Redesigning a minibinder against elongation factor 1-beta

The target is elongation factor 1-beta from a Candidatus Woesearchaeota archaeon.

Target sequence: MGFAVVTLKVMPSSPDTNLEELEIKVKEEITKFAGDGETKTEIKPVAFGLNSLNIIFVMDETKGSPDPVAEIVDKFEEVNSAEISDVRRALG

Starting binder: SARKRRQALEYYRKLERLARRMEDPRARRRLERLIRRIGRIIRRGSDRSLNKAFLLGVMLYYMVERNGGTLPDADARIMDRLIDQ

Folding the sequences together gives this model.
């Protein structure tokens, strides 16, 4: 029984997208999948005027792949793309 | 998907408009060549290609805007390298 540390990378559909509102919507999907838990949000510049929203969360490995969260978020109108960019085991 | 195609085409069309307004003919030719390369990626049609085309389109659009409506050769070469990745 172990935990995974997962990074979900979200590319908004416009430089004008409200990243604070998007973060809230994305965290809701993470909570539905992984339950309540700590998250860390990093906003990273990707291109001139465009930033990615990167959310790190912890999940129980027995819940399977985190891919369904990315698939749901990828369908948001305000999202160009969403993907799992990193998965690491947490020992302990 | 149709949404991802729409998003990629938005910036493709913005770039075409920029090219028509560009005063420097050498910069315009560099921009038009890159637009054609992005267009080929869009025509591949997969979601991966459309995501890539969107990012390249945004980068190129704002690169031209940051340069005051022109595209220096060095910047065009940066875009060529990104397209090759």
């Amino acid at each position: 029984m172990g935990f995974a540390v997962v990074t979900l990378k979200v590319m908004p559909s416009s430089p004008d997208t409200n990243l604070e509102e998007l973060e809230i919507k994305v965290k809701e999907e993470i909570t539905k999948f992984a339950g309540d838990g700590e998250t860390k949000t990093e906003i990273k510049p990707v291109a001139f005027g465009l930033n990615s929203l990167n959310i790190i969360f912890v999940m129980d490995e027995t819940k399977g792949s985190p891919d369904p969260v990315a698939e749901i978020v990828d369908k948001f109108e305000e999202v160009n793309s969403a993907e799992i960019s990193d998965v690491r085991r947490a020992l302990g | 998907s149709a949404r991802k195609r729409r998003q990629a085409l938005e910036y493709y069309r913005k770039l075409e408009r920029l090219a028509r307004r560009m005063e420097d003919p050498r910069a315009r030719r560099r921009l038009e060549r890159l637009i054609r390369r992005i267009g080929r990626i869009i025509r591949r049609g997969s979601d991966r290609s459309l995501n890539k085309a969107f990012l390249l389109g945004v980068m190129l659009y704002y690169m031209v805007e940051r340069n005051g409506g022109t595209l220096p050769d060095a910047d065009a070469r940066i875009m060529d390298r990104l397209i090759d990745q």

Every structure and effect here comes from comparing computer predictions, and none is measured.

The first trial is p.Asn51Ala/p.Phe54Trp/p.Met79Phe. In the binder's third helix, Asn51 grazes target Asn80 and Ser81, and Phe54 rests on target Ser13 and Asn80; Met79, in the fourth helix, has no stable contact. Adding these replacements should make binding weaker. The model cannot place the binder reliably, leaving the cause open, and the starting binder remains the working design.

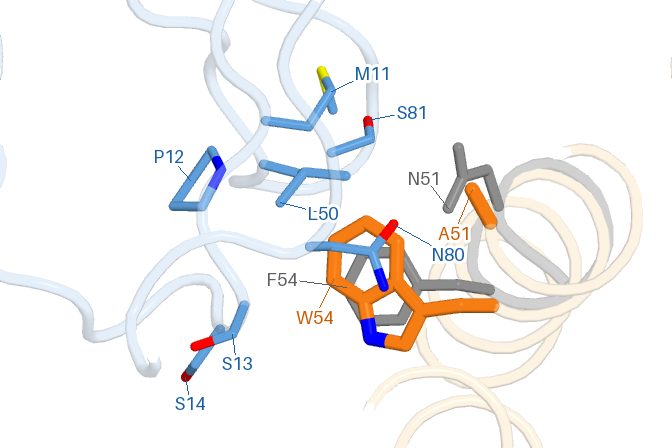
p.Phe54Trp/p.Asn51Ala near target Ser13, Asn80 and Ser81, with old side chains gray, new ones orange and target residues blue. Throughout, dashed lines are the polar contacts of just the one model drawn; the text goes by what most predictions agree on, which may be fewer bonds.

Next, p.Met63Phe changes a third-helix methionine lying against target Phe48. Predicted affinity decreases relative to the working design. No dependable complex emerges to show why a rigid ring fares worse here than a flexible chain, and the methionine stays.

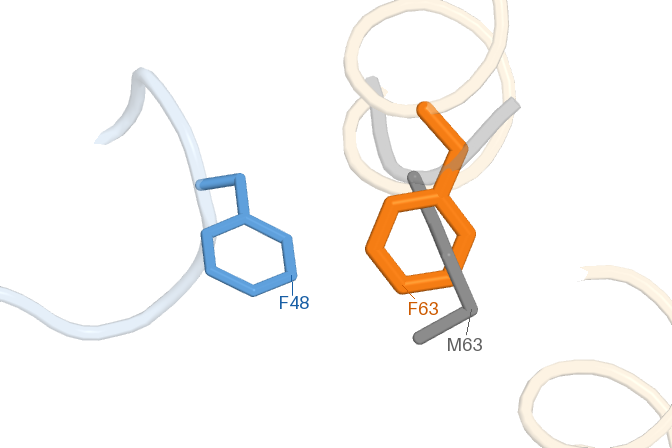
p.Met63Phe beside target Phe48.

The trial p.Asn51Ala/p.Leu55Gln/p.Met79Phe revisits two replacements and also changes binder Leu55, which sits against target Val46. In the model, association seems to improve, and this becomes the working design. Gln55 packs against target Met11 and Leu50, while Ala51 and Phe79 add no contacts and binder Gln7 loses a hydrogen bond to the target Glu77 backbone. The new packing may help, but no replacement is tested alone.

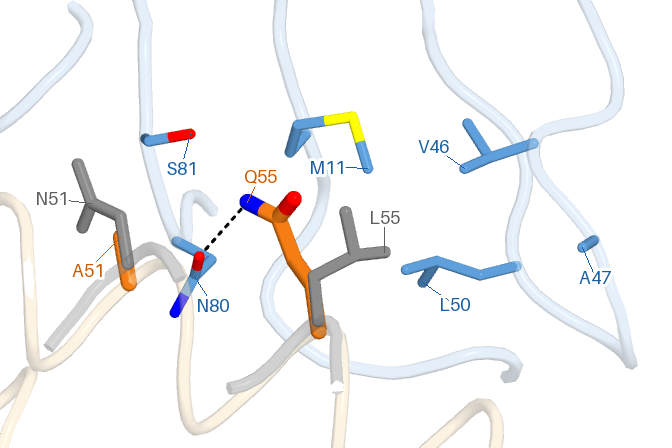
p.Leu55Gln/p.Asn51Ala among target Met11, Val46, Leu50, Asn80 and Ser81.

In p.Arg3Tyr/p.Tyr11Val/p.Arg66Leu, the binder's first-helix Arg3 starts out hydrogen-bonded to the backbone of target Asp74 and Val79 and leaning on Glu77. Binder Tyr11 brushes target Pro15, and Arg66 lies on target Phe48. The binder ends up with much worse predicted binding, and the set is dropped. Its placement is uncertain, though losing Arg3's hydrogen bonds is a plausible contributor.

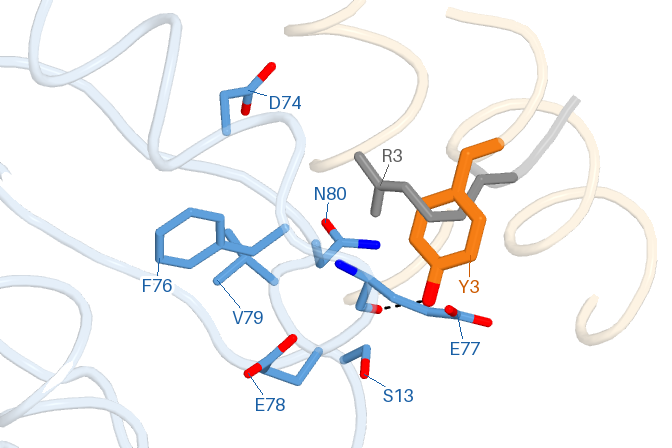
p.Arg3Tyr near target Asp74, Glu77 and Val79.

The pair p.Arg3Met/p.Met59Val changes the same arginine along with binder Met59, which skims target Val46, Ala47 and Phe48. These replacements should weaken binding and are not kept. There is no trustworthy structure, but methionine cannot donate arginine's hydrogen bonds, and valine is a poorer helix former than methionine.

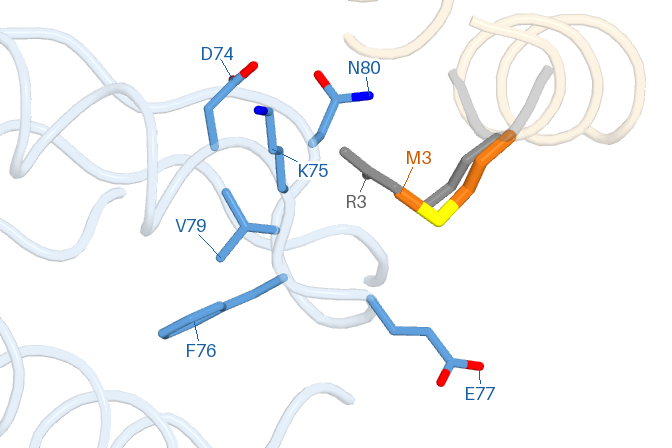
p.Arg3Met near target Asp74, Glu77 and Val79.

The trial p.Arg3Lys/p.Tyr11Ile/p.Gln55Asn alters Arg3's backbone bonds, Tyr11's light touch on target Pro15 and Gln55's packing on target Met11 and Leu50. Computed affinity decreases, so the working design stands. Lys3 bonds to the backbone of target Asp74, Phe76 and Val79, and binder Gln7 regains its backbone bond to target Glu77. However, Lys3 no longer leans on Glu77, Ile11 loses touch and the shorter Asn55 scarcely reaches its partners, so reduced packing may be the cost.

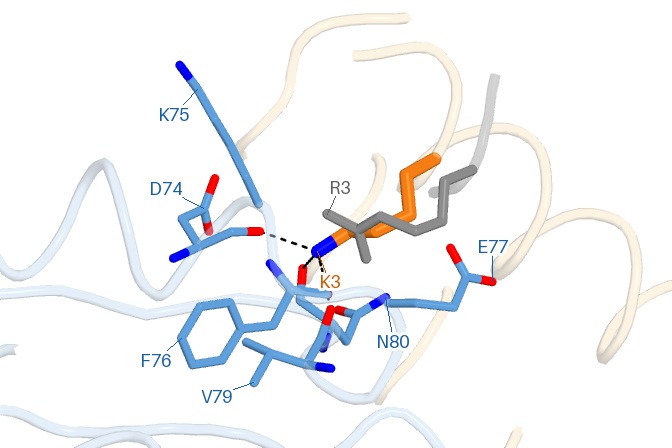
p.Arg3Lys near target Asp74, Phe76, Glu77 and Val79.

With p.Tyr11Phe/p.Ala51Met, two marginal contacts change: binder Tyr11 by target Pro15, and binder Ala51 by target Asn80 and Ser81. Modelled association seems to deteriorate sharply, and both are discarded. The binder finds no convincing position. Methionine may be too large at 51, although the missing tyrosine hydroxyl could also matter.

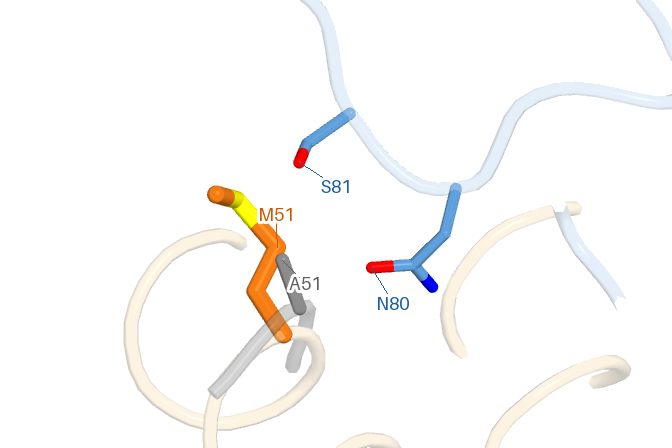
p.Ala51Met beside target Asn80 and Ser81.

Then comes p.Arg3Val/p.Ala51Pro/p.Val58Asn, involving the backbone-bonding Arg3, the lightly engaged Ala51 and binder Val58, which grazes target Pro15, Phe48 and Leu50. The binder is predicted to end up binding far worse, and nothing carries forward. Without a reliable complex, chemistry offers only suspects: valine's side chain cannot hydrogen-bond, proline disrupts helices, and asparagine brings polarity to greasy neighbors.

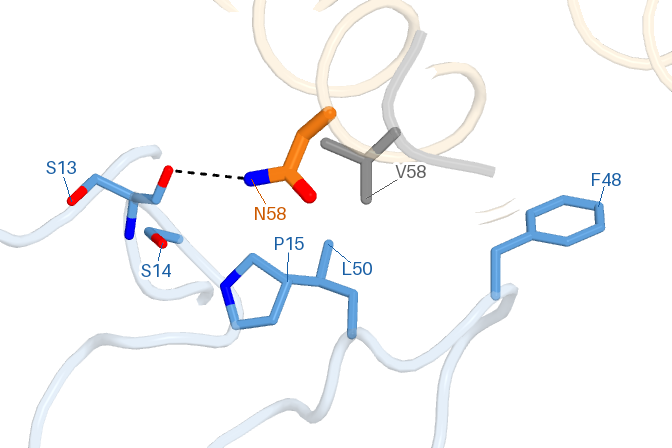
p.Val58Asn near target Pro15, Phe48 and Leu50.

The trial p.Ala51Arg/p.Val58Leu enlarges two of those third-helix residues, both only loosely touching the target. It should make binding weaker, so it is set aside. Crowding is possible, but the predicted arrangement is too uncertain to show it.

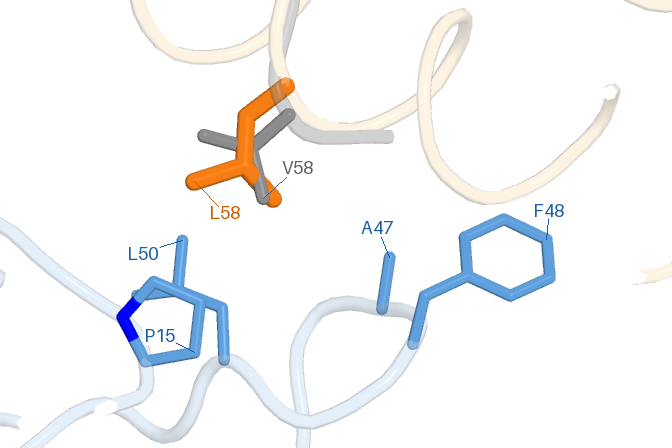
p.Val58Leu near target Pro15, Ala47, Phe48 and Leu50.

The single replacement p.Phe54His changes the binder ring resting on target Ser13 and Asn80. Predicted affinity increases, giving a new working design. His54 still packs on Ser13 and now hydrogen-bonds to its backbone and to Asn80. Binder Gln7 trades its bond with target Asn80 for bonds with Glu77, and the binder's Ala51 backbone bonds to Asn80, although Gln55 and Tyr62 lose some packing. A ring with hydrogen-bonding ability probably suits these polar neighbors.

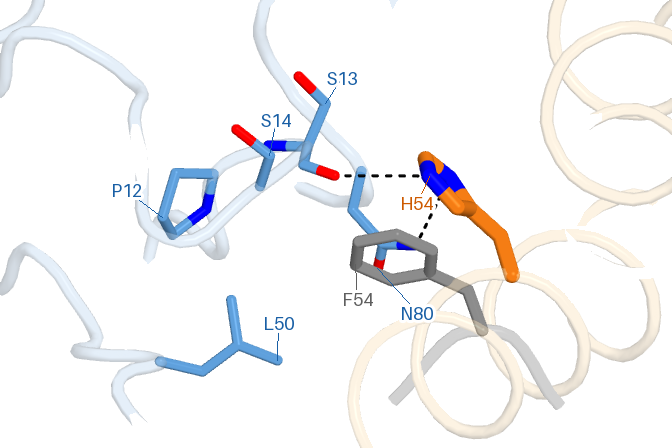
p.Phe54His near target Ser13, Ser14 and Asn80.

In p.Gln7Lys/p.Glu32Arg, binder Gln7 begins bonded to both the backbone and side chain of target Glu77, while second-helix Glu32 has no lasting contact. Association seems to deteriorate in the prediction, and the pair is dropped. Lys7 forms a salt bridge with Glu77, and Arg32 stays unengaged. Binder Met59 gains packing on target Ala47, while Ala51 loses packing on target Asn80. The salt bridge may not repay the lost contacts, but the distant charge reversal could also be responsible.

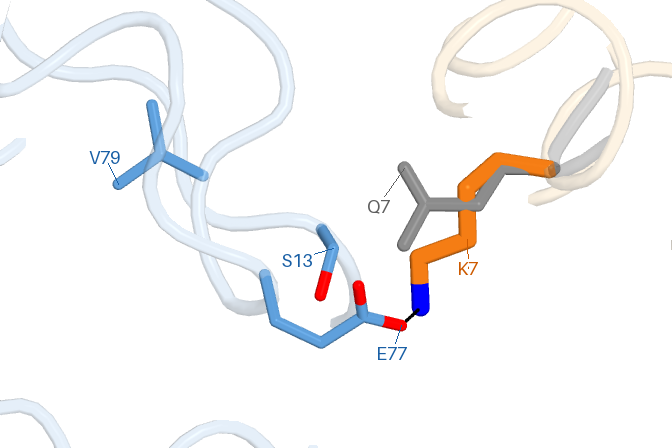
p.Gln7Lys near target Ser13, Glu77 and Val79.

The trial p.Gln7Asn/p.His54Leu/p.Met63Phe changes the binder's hydrogen-bonding partners for target Glu77, Ser13 and Asn80, plus the methionine on target Phe48. The binder ends up binding worse by computation, and the working design is unchanged. Asn7 merely brushes Ser13, and Leu54 packs on Ser13 and Asn80 without bonding. Binder Phe63 and Phe79 both meet Phe48, which apparently does not offset the losses at 7 and 54.

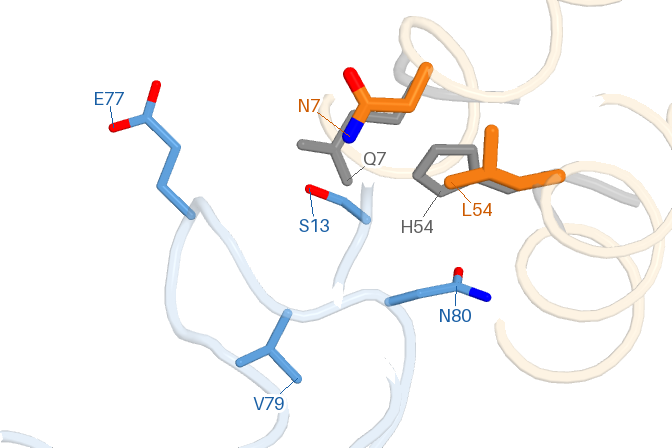
p.His54Leu/p.Gln7Asn near target Ser13, Glu77 and Asn80.

Next is p.Arg3Gln/p.Arg6Ser/p.Gln55Tyr. Binder Arg3 now bonds to the backbone of target Asp74, Phe76 and Val79, Arg6 forms a salt bridge with target Glu77, and Gln55 lightly touches target Met11, Val46, Leu50 and Asn80. These replacements should make binding much weaker and are not adopted. No credible complex results; removing positive charges beside an acidic patch may contribute, as may tyrosine's bulk.

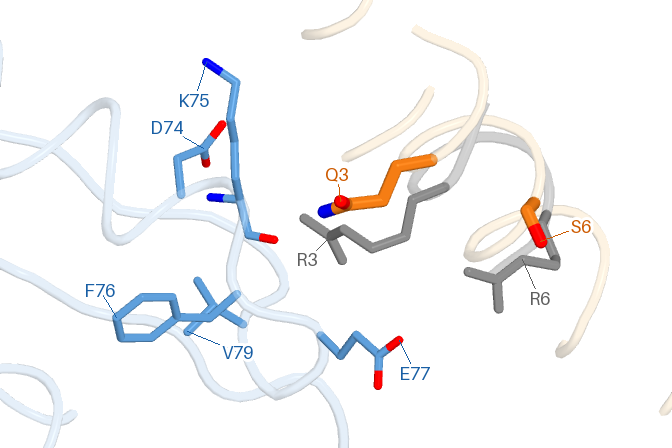
p.Arg3Gln/p.Arg6Ser near target Asp74, Phe76, Glu77 and Val79.

The trial p.Arg6His/p.Gln55Ala/p.Arg66Tyr changes that salt-bridging Arg6, the loosely seated Gln55 and the Arg66 lying on target Phe48. Expected affinity falls steeply against the working design, which is retained. The model gives no firm placement, so the cost cannot be divided between the lost charges and the shortened side chain at 55.

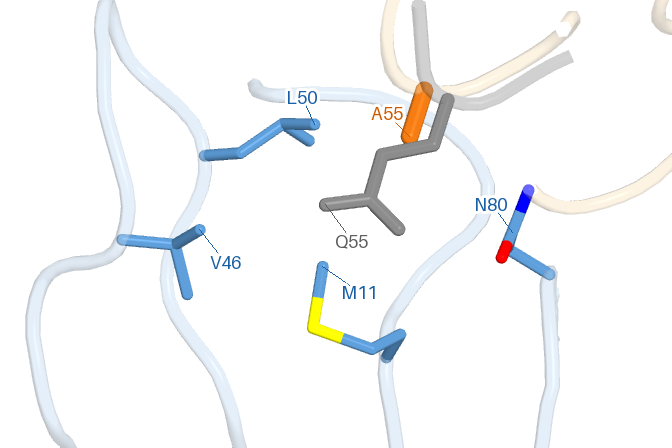
p.Gln55Ala near target Met11, Val46, Leu50 and Asn80.

With p.Asp47Arg, a third-helix aspartate close to the similarly charged target Asp74 becomes positive. Modelled association seems to deteriorate, and the aspartate stays. Arg47 hardly reaches Asp74, while binder Gln7 loses its bond to the target Glu77 side chain and Ala51 loses packing on target Asn80. The reversal yields no salt bridge and may unsettle nearby contacts.

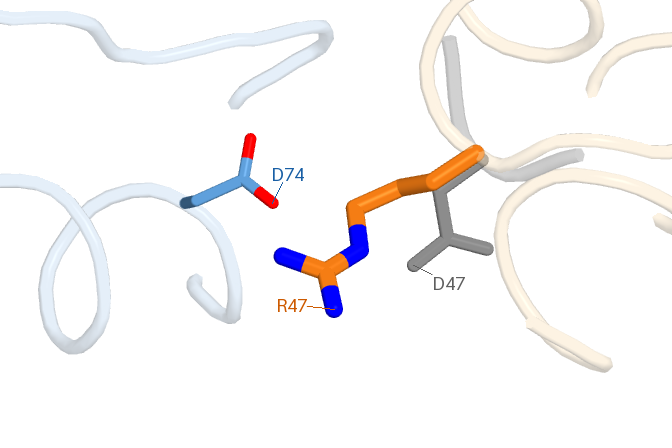
p.Asp47Arg beside target Asp74.

Now p.Arg3Gln is tried alone, replacing the arginine that bonds to the backbone of target Asp74, Phe76 and Val79. The binder ends up with worse predicted binding, so Arg3 remains. Gln3 keeps the Phe76 and Val79 bonds but loses Asp74, and packs on target Lys75 instead of Glu77. Binder Lys4 picks up a backbone bond to Asp74 amid other shifts, yet a shorter, neutral side chain seems an incomplete substitute.

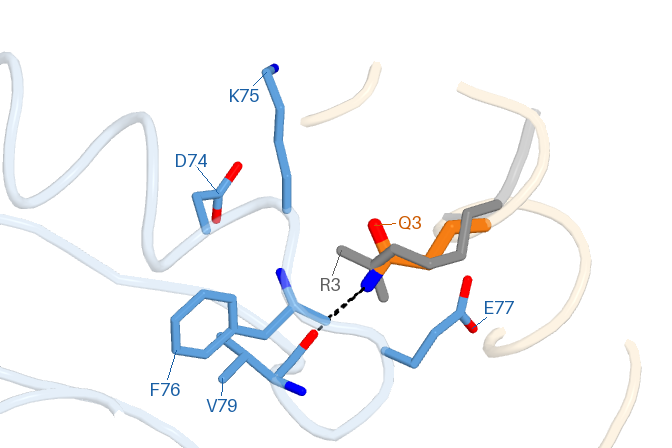
p.Arg3Gln near target Asp74, Lys75, Phe76, Glu77 and Val79.

In p.Arg30Asn/p.Met63Phe/p.Ile78Glu, binder Met63 touches target Phe48, while second-helix Arg30 and fourth-helix Ile78 have no consistent contact. Adding these should make binding tighter, and they enter the working design. Binder Phe63, Glu78 and Phe79 all pack against Phe48, and Met59 settles on target Ala47. Asn30 stays unengaged, and Gln7 loses its bond to the target Glu77 side chain. Enclosing Phe48 is the likely benefit, though Phe63's earlier setbacks suggest it depends on its surroundings.

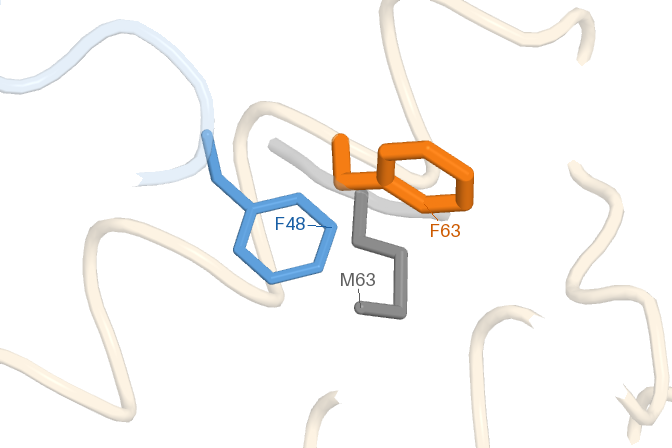
p.Met63Phe beside target Phe48.

The pair p.Gln7Lys/p.His54Trp replaces binder Gln7, bonded to the target Glu77 backbone, and His54, bonded to target Ser13 and Asn80. Predicted affinity increases, and this becomes the working design. Trp54 spreads across target Ser13, Val79 and Asn80, and binder Leu82 gains target Ala47. Lys7 only grazes Glu77, binder Arg3 and Arg6 lose their contacts with it, and Val58 leaves target Pro15. Broader packing may outweigh these losses, but both replacements appeared in earlier losing trials, so context probably matters.

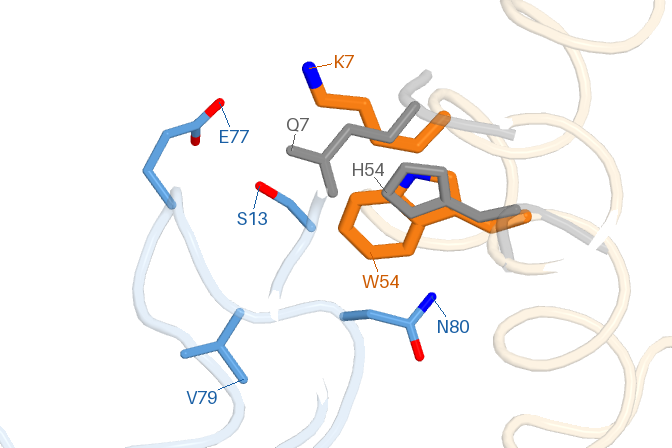
p.His54Trp/p.Gln7Lys near target Ser13, Glu77, Val79 and Asn80.

The trial p.Arg3Val changes only the binder arginine bonded to the backbone of target Asp74 and Val79. In the model, association seems to deteriorate greatly, and the arginine is kept. Val3 makes no lasting contact, presumably because it lacks both the reach and the hydrogen-bond donors.

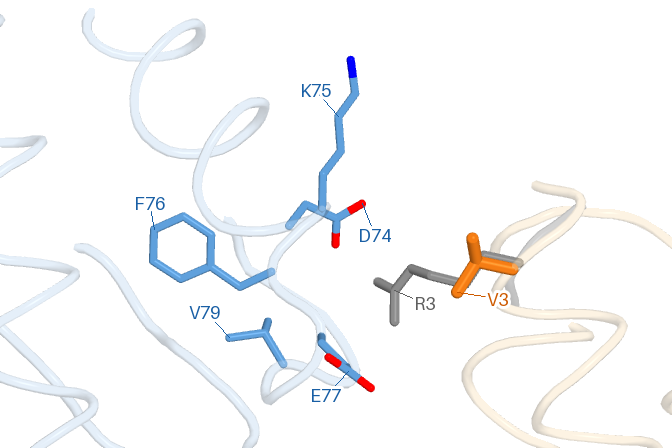
p.Arg3Val near target Asp74, Glu77 and Val79.

The best design overall is the one completed by p.Gln7Lys/p.His54Trp, with a confidently modelled interface and far better predicted binding than the start. It carries p.Gln7Lys/p.Arg30Asn/p.Asn51Ala/p.Phe54Trp/p.Leu55Gln/p.Met63Phe/p.Ile78Glu/p.Met79Phe.

Final binder: SARKRRKALEYYRKLERLARRMEDPRARRNLERLIRRIGRIIRRGSDRSLAKAWQLGVMLYYFVERNGGTLPDADAREFDRLIDQ

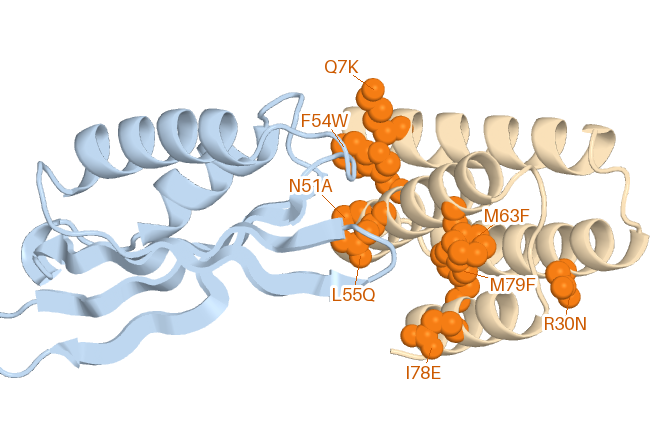
The final complex, with the target pale blue, the binder pale orange and side chains that differ from the start as orange spheres.

Against this target, the predictions favor arginine at binder position 3, reaching the backbone of target Asp74 and Val79; every trial that replaces it fares worse. Charged partners serve the acidic residues, with binder Lys4, Arg48 and Arg66 pairing with target Asp74, Glu83 and Asp16, respectively. Position 54 favors a ring, histidine or in the final setting tryptophan, against target Ser13 and Asn80, with a small alanine nearby at 51.

The predictions also favor surrounding target Phe48 and its neighbors Ala47 and Leu50 with largely nonpolar packing, supplied by binder Met59, Phe63, Phe79 and Leu82 along with Gln55 and Glu78. Binder Tyr62 covers the target loop from Ser14 to Asp16.

Best avoided are reversing the charge at binder position 47 and, on the weaker evidence of combined replacements, bulk or proline at 51 and shorter side chains at 55. Phenylalanine at 63 and tryptophan at 54 each appear in both losing and winning designs, so they need judging together with the rest of the binder.